A nanobody against a Bacillaceae cyclic-phosphate processing receiver domain

The surface this nanobody covers takes in one face of a helix, the neighbouring strands and a few loop residues of a cyclic-phosphate processing receiver domain-containing protein from Bacillaceae. It combines a hydrophobic patch of valine, leucine and phenylalanine with glutamate and asparagine side chains. All structures and binding outcomes here come from computational predictions of the interface, not from measurement.

Target sequence: MEKISVFLDDIREAPDGYVLAETMDECLNLLKNFEIEHLSLDHDLLNNTRNGTMLVEIMVSEKLFANRITIHSANSVRLRECTIP

Starting nanobody: QVQLVESGGGLVQAGGSLTLSCVASGRTSSIKAMGWFRQAPGKEREFVAAILRNVDATNYADSVKGRFTISRDDAKNTVYLQMNSLKPEETAVYYCAAQITYGPLRDLSEYDYWGQGTQVTVSS

Predicted complex (target, then binder):
Amino acid sequence: MEKISVFLDDIREAPDGYVLAETMDECLNLLKNFEIEHLSLDHDLLNNTRNGTMLVEIMVSEKLFANRITIHSANSVRLRECTIP
Amino acid sequence: QVQLVESGGGLVQAGGSLTLSCVASGRTSSIKAMGWFRQAPGKEREFVAAILRNVDATNYADSVKGRFTISRDDAKNTVYLQMNSLKPEETAVYYCAAQITYGPLRDLSEYDYWGQGTQVTVSS
């Protein structure tokens, strides 16, 4: 089925080929509407608001999936790759 | 702030094809998704198809998969609905709609702007 890649970031522009979600709610709606190949999450957004923990918990409870999940930053934070069932 | 104008409706025989167009004007850079809904006489408006603005990602109602294709031309701010193998029960007014925030694509209450509609009549 059609797959998209989503870049969740409230500050930066998304890379080419990515859909920019500026909020957790936009990200969740994209996850509900489409299959996700790559979900890239802003490190700073995750750290400061509990949004990352809530996002993963909601994904598990609503059975929302991405083939690859990574964390991005403008600086030197290494991306970590994971998959949610 | 955003205006949507549909065109391309008309009378077509069952099994035939028709292409609808929706031209957006105004503050079109705010549009994140565009979709088509339809309303047959005496029935509620129902989802047909939607497409995201910046990537080739589409969502179709089950009843139209394989027969209808939604596409876009971003340079013209236009979305198209190619309808093939049309059935008489697809007689309806077809509406173009736009979201400015990514929401549930199939929920008509989540669309911010609507066109006036274009009539499609499929004769048996």

Numbering runs sequentially along each chain and follows no antibody scheme. In the starting model, the binder's CDR3 lies along the helix, with Y102 against target V19, E26 and L30, and L105 against target N33 and F34. From CDR2, L52 and A57 also meet target F34, while V55 rests on target V19. In CDR1, K32 forms salt bridges with target E22 and E26. Each candidate is made from and compared with the baseline, the best design up to that point.

The first candidate carries G103→H in CDR3, and predicted affinity falls. The glycine backbone hydrogen-bonds to target N33, whereas the histidine variant cannot be placed reliably on the target. A bulky ring may be hard to accommodate where the loop runs so close to the helix. The starting design remains the baseline.

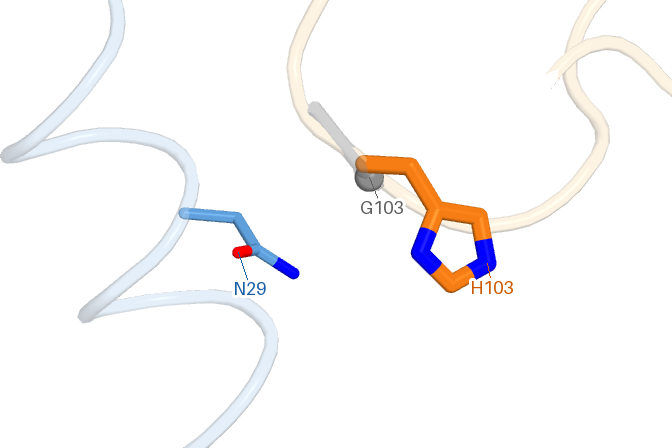
G103→H is shown near target N29, with the old side chain in gray, the new one in orange and target residues in blue. These views use one predicted model apiece and draw its polar contacts as dashes; some don't hold up in repeat predictions, and the text doesn't count them.

Combining Y102→D with L105→A gives a poorer predicted binder. Both CDR3 side chains normally cover hydrophobic parts of the target, and without them no dependable pose emerges. Aspartate would bring a negative charge near target E26, and alanine would offer little to target F34. Either could account for the loss, and neither is kept.

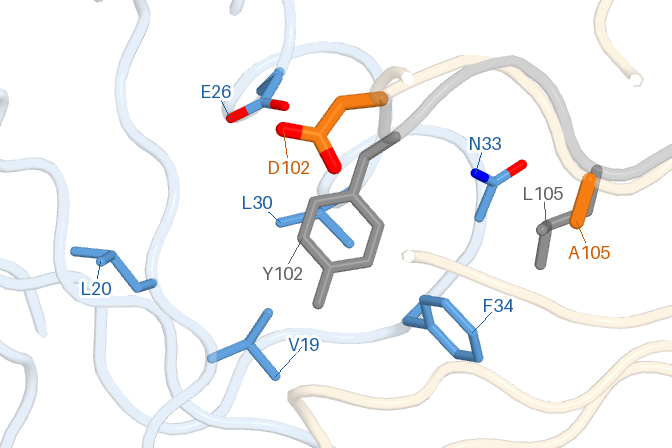
Y102→D and L105→A are laid onto the baseline pose, with target V19, L20, E26, L30, N33 and F34.

With A57→R in CDR2 and L108→E in CDR3, predicted affinity rises. The alanine touches target F34, while the longer arginine reaches target I4. Around it, binder L52 also gains I4, and V55 spreads onto target G17 and Y18. In exchange, binder N59 loses its hydrogen bond to the target N33 backbone, T101 leaves target E26, and the Y102 backbone no longer bonds to that glutamate. Binder position 108 makes no lasting contact as either residue, so a resettling of CDR2 around the arginine is a plausible explanation, though the pair is never separated. Both mutations enter the baseline.

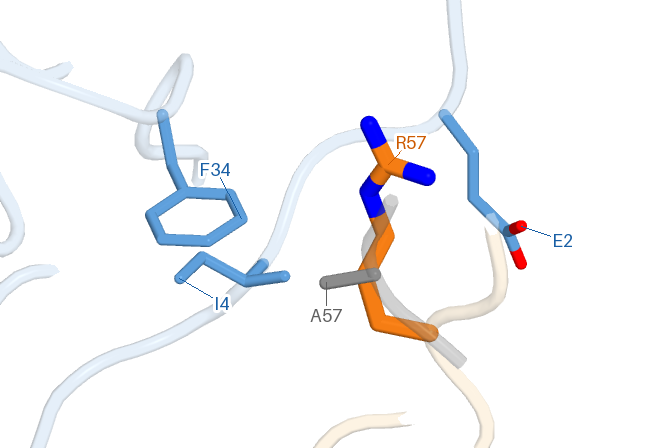
A57→R is shown with target E2, I4 and F34.

The CDR2 mutation L52→V is predicted to be very damaging. Leucine spans target I4 and F34, and with valine the model finds no convincing arrangement of the complex. Valine is also hydrophobic, but it is shorter and branches next to the backbone, which suggests that reach and shape matter here. Leucine stays.

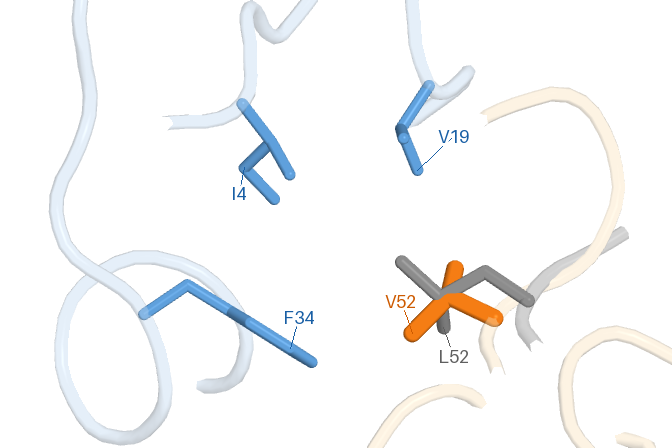
L52→V appears beside target I4, V19 and F34.

When Y102→F and S109→N are made together, predicted affinity decreases sharply. In the baseline, the tyrosine lies against target V19, E26 and L30 and hydrogen-bonds to the backbone of target L20, while binder S109 has no regular partner on the target. The variant's placement is uncertain. Phenylalanine lacks the hydroxyl needed for that hydrogen bond, which is one possible cause, but an indirect effect of the new asparagine on CDR3 cannot be excluded. The pair is dropped.

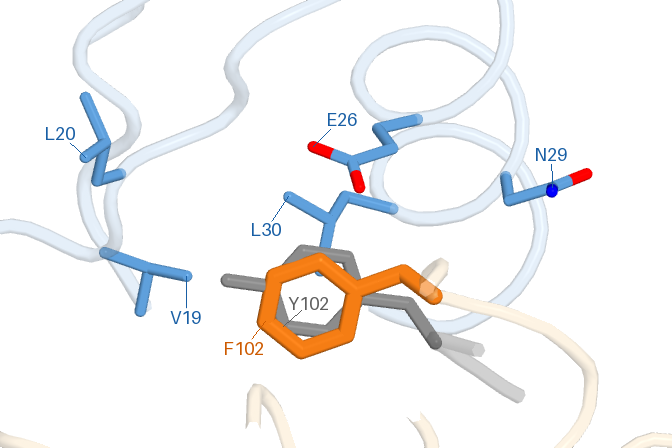
Y102→F is shown among target V19, L20, E26, N29 and L30.

Y102→S on its own makes a much poorer predicted binder, and the baseline is unchanged. Serine has a hydroxyl, but it is probably too short to reach the target L20 backbone, and it has no ring to cover target V19 and L30. No trustworthy pose is found. This single mutation shows how heavily the modelled interface depends on the side chain at position 102.

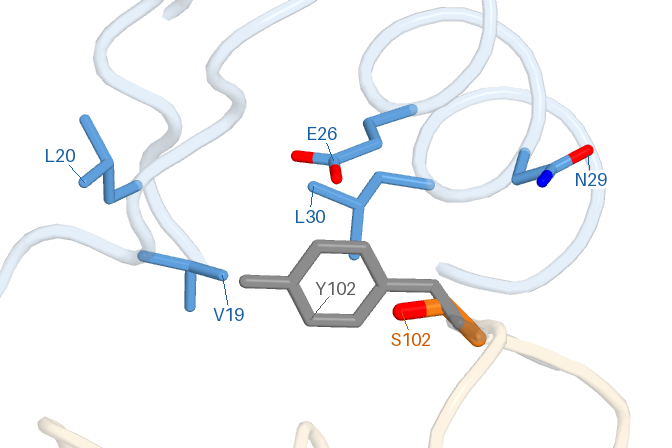
Y102→S is overlaid on the baseline pose, with target V19, L20, E26, N29 and L30.

N54→T in CDR2 is predicted to be helpful. The asparagine has no consistent contact with the target, and the threonine only grazes target Y18. So light a touch hardly explains the gain, although a β-branched residue might favor a useful loop shape. T54 is carried forward.

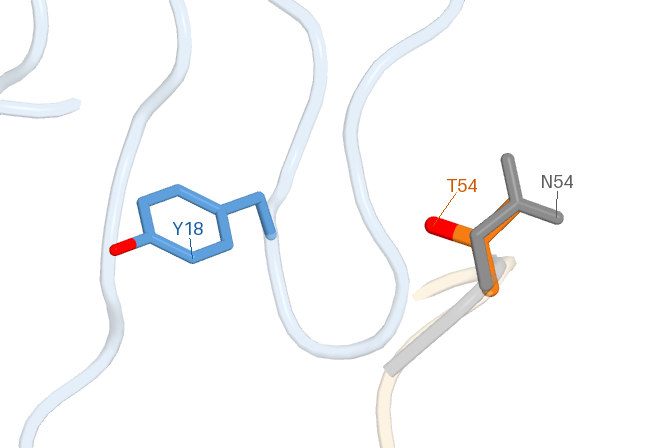
N54→T is shown next to target Y18.

At the adjacent position, V55→S lowers predicted affinity. Serine meets the same target residues as valine, G17, Y18 and V19, and binder T54 even gains contact with target L20 and a hydrogen bond to its backbone. The likely cost is that a small polar group covers this partly hydrophobic surface less well than valine's methyl groups. Added contacts need not mean a better design, and V55 is retained.

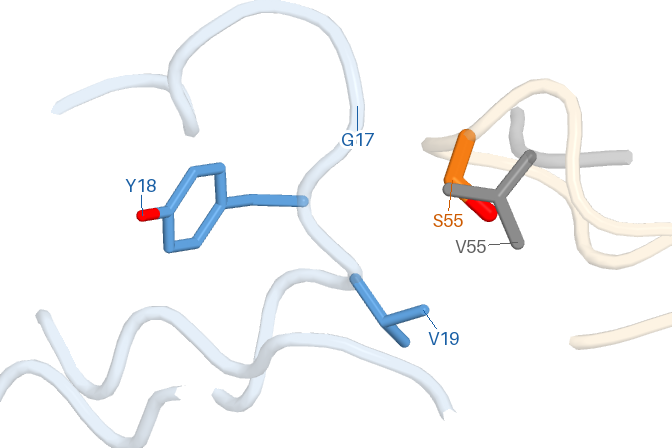
V55→S is drawn with target G17, Y18 and V19.

Predicted affinity falls with T54→H. Threonine's light contact with target Y18 disappears, and histidine finds no steady partner in its place. The contacts again say little, but threonine's advantage over both asparagine and histidine is consistent with a preference for a compact, branched residue in this loop. The baseline keeps threonine.

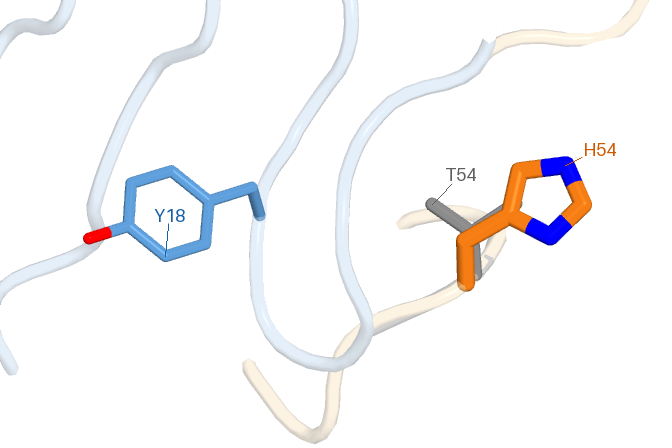
T54→H is shown near target Y18.

The candidate with V55→P is a far poorer predicted binder. Valine sits against target G17, Y18 and V19, while the proline variant has no well-defined position on the target. Proline is nonpolar, but it restricts the backbone and removes an amide hydrogen, so it may distort CDR2. It is not adopted.

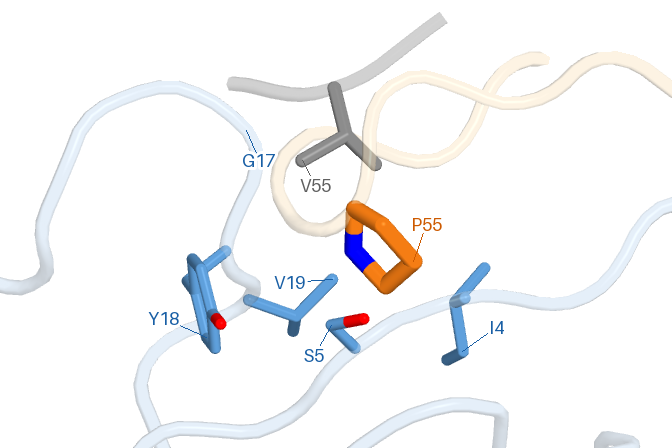
V55→P is laid onto the baseline pose, with target I4, S5, G17, Y18 and V19.

In CDR3, L105→V is predicted to be strongly harmful. The leucine rests on target F34, and after the change the complex can no longer be modelled with confidence. As at binder position 52, valine may simply fall short of the phenylalanine ring. L105 remains in place.

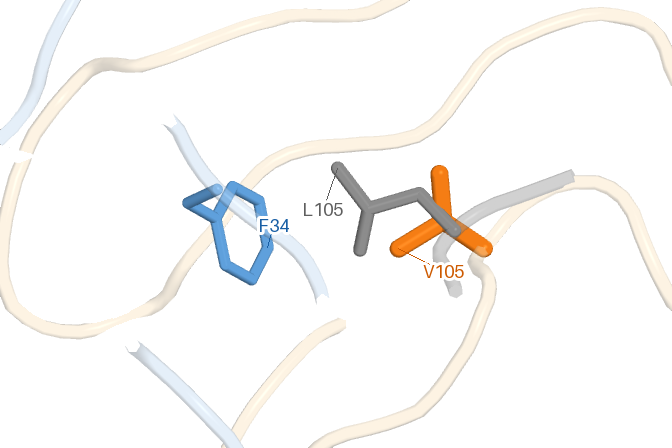
L105→V is overlaid on the baseline pose beside target F34.

With G103→S, predicted affinity increases greatly. Glycine and serine both make only glancing contact with target N33 and F34, but the backbone of neighbouring binder Y102 gains a hydrogen bond to target N33. The benefit therefore seems indirect: serine may steady the flexible loop in a shape that suits the helix. It adds far less bulk than the histidine tried on the starting design, which could explain their opposite effects. S103 joins the baseline.

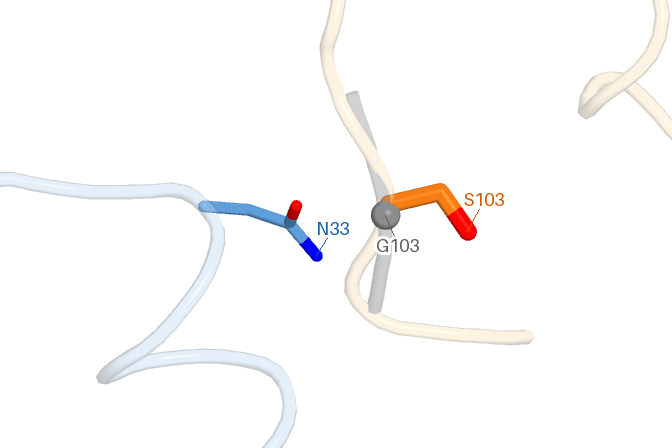
G103→S is shown with target N33.

The pair N59→S and Y102→F is predicted to be tolerated, leaving the design about level with the baseline. Binder position 59 has no persistent target contact before or after. Phenylalanine gives up the hydrogen bond to the target L20 backbone, but it still covers target V19, E26 and L30, adds target N29, and keeps the backbone bond to target N33. The tyrosine hydroxyl thus looks dispensable in this setting. The earlier phenylalanine candidate has a different companion mutation and lacks T54 and S103, and either difference could explain the contrast. With no clear gain, the baseline stands.

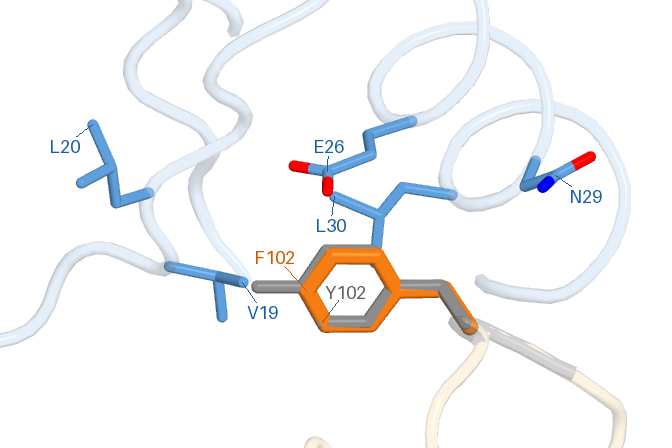
Y102→F appears with target V19, L20, E26, N29 and L30.

Making V55→H together with Y102→M causes a steep fall in predicted affinity. The baseline residues cover target V19 and its surroundings from two different loops, and the variant yields no credible pose. Histidine is larger and more polar than valine, while methionine replaces a flat ring with a flexible chain. Their shares of the loss cannot be told apart, and both are discarded.

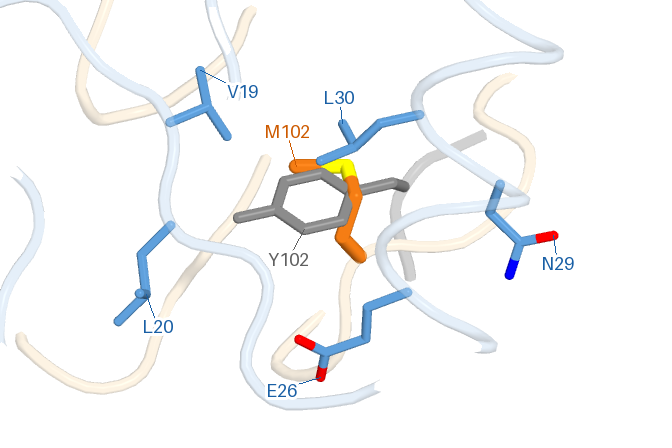
Y102→M is shown among target V19, L20, E26, N29 and L30.

I100→T in CDR3 is predicted to be harmless, with essentially no change. Neither isoleucine nor threonine engages the target in a sustained way, which probably explains why a more polar residue is accepted. The baseline retains I100.

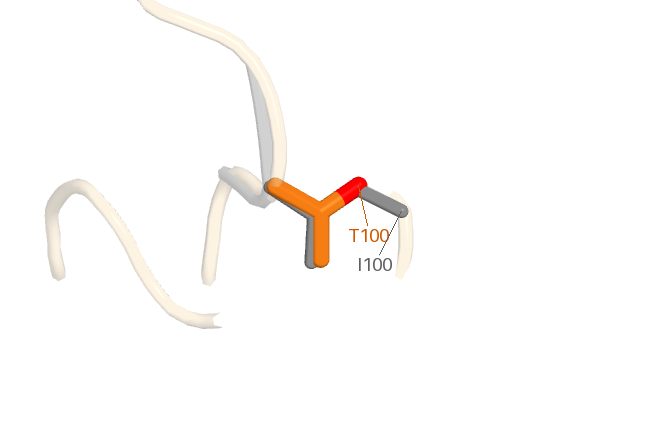
I100→T is shown with no target residue close enough to be drawn.

The double mutation L52→K and Y102→K is predicted to be severely damaging and is not kept. Leucine's contacts with target I4 and F34, and tyrosine's with target V19, E26 and L30, give way to an unresolved binding mode. A lysine at 102 could in principle pair with target E26, but both new charges would lie against largely hydrophobic surface, where shedding water is likely to be costly.

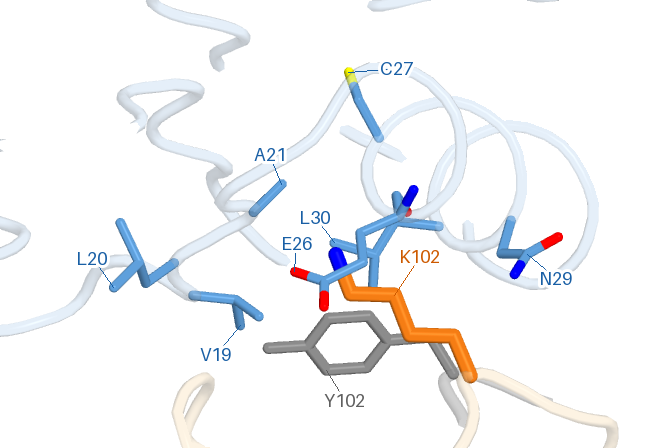
Y102→K is laid onto the baseline pose, with target V19, L20, A21, E26, C27, N29 and L30.

For K32→R with V55→L, predicted affinity decreases by a wide margin. In the baseline, the lysine forms a salt bridge with target E26 and the valine fits against target G17, Y18 and V19. The variant cannot be positioned with any certainty. Each mutation preserves chemical character while adding size, so a poorer fit at one or both sites is a reasonable inference. Neither is carried forward.

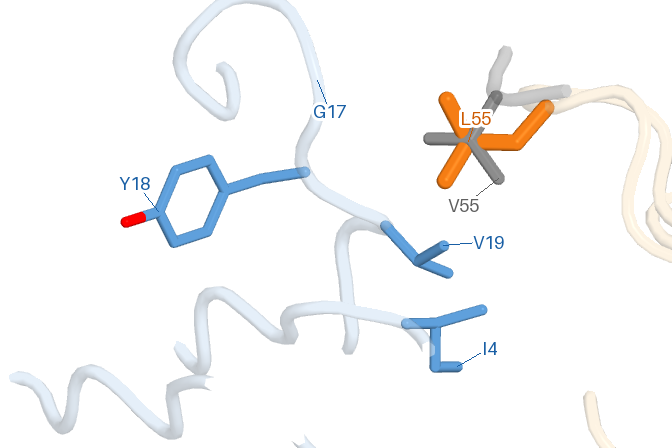
V55→L is drawn with target I4, G17, Y18 and V19.

Pairing L52→P with R57→G produces a much poorer predicted binder. In this baseline, R57 lies across target M1, E2, I4 and F34 and hydrogen-bonds to the E2 backbone, while L52 shares I4 and F34. Glycine removes the long side chain and proline may bend CDR2 out of shape. No reliable complex is obtained, and the baseline holds.

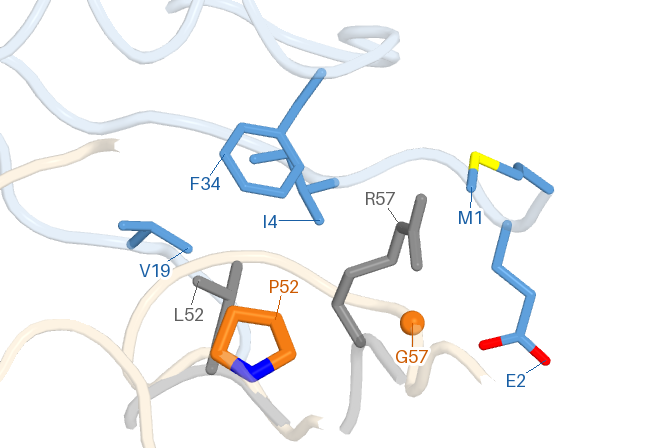
R57→G and L52→P are overlaid on the baseline pose, with target M1, E2, I4, V19 and F34.

The best design overall carries N54→T, A57→R, G103→S and L108→E. It is a far better predicted binder than the starting nanobody, and its interface is modelled with confidence.

Final sequence: QVQLVESGGGLVQAGGSLTLSCVASGRTSSIKAMGWFRQAPGKEREFVAAILRTVDRTNYADSVKGRFTISRDDAKNTVYLQMNSLKPEETAVYYCAAQITYSPLRDESEYDYWGQGTQVTVSS

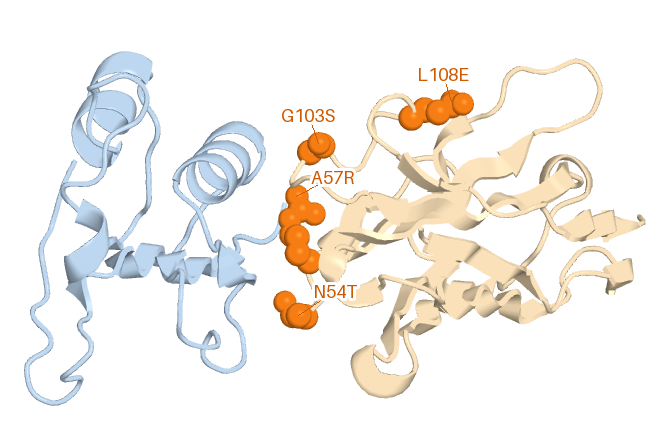
The whole final complex is shown with the target in pale blue, the binder in pale orange and the side chains that differ from the start as orange spheres.

Against this target, the predictions favor closely fitted hydrophobic side chains. On the binder, that means leucine at 52 for target I4 and F34, leucine at 105 for target F34, and valine at 55 for target G17, Y18 and V19. Position 102 does best with an aromatic ring over target V19, E26 and L30. Tyrosine is the safer choice, since phenylalanine matches it in only one of two settings.

Around this core, the favored binder keeps K32 paired with target E26 and P104 against target N33, and extends R57, introduced together with E108, to the target's N-terminal residues. Threonine at 54 and serine at 103 are predicted to help despite little direct contact, perhaps by shaping their loops. The predictions argue against shortening either leucine, putting serine at 55 or 102, proline at 55, or histidine at 54 or 103. On the less direct evidence of paired mutations, they also discourage charges at 52 and 102 and extra bulk at 55.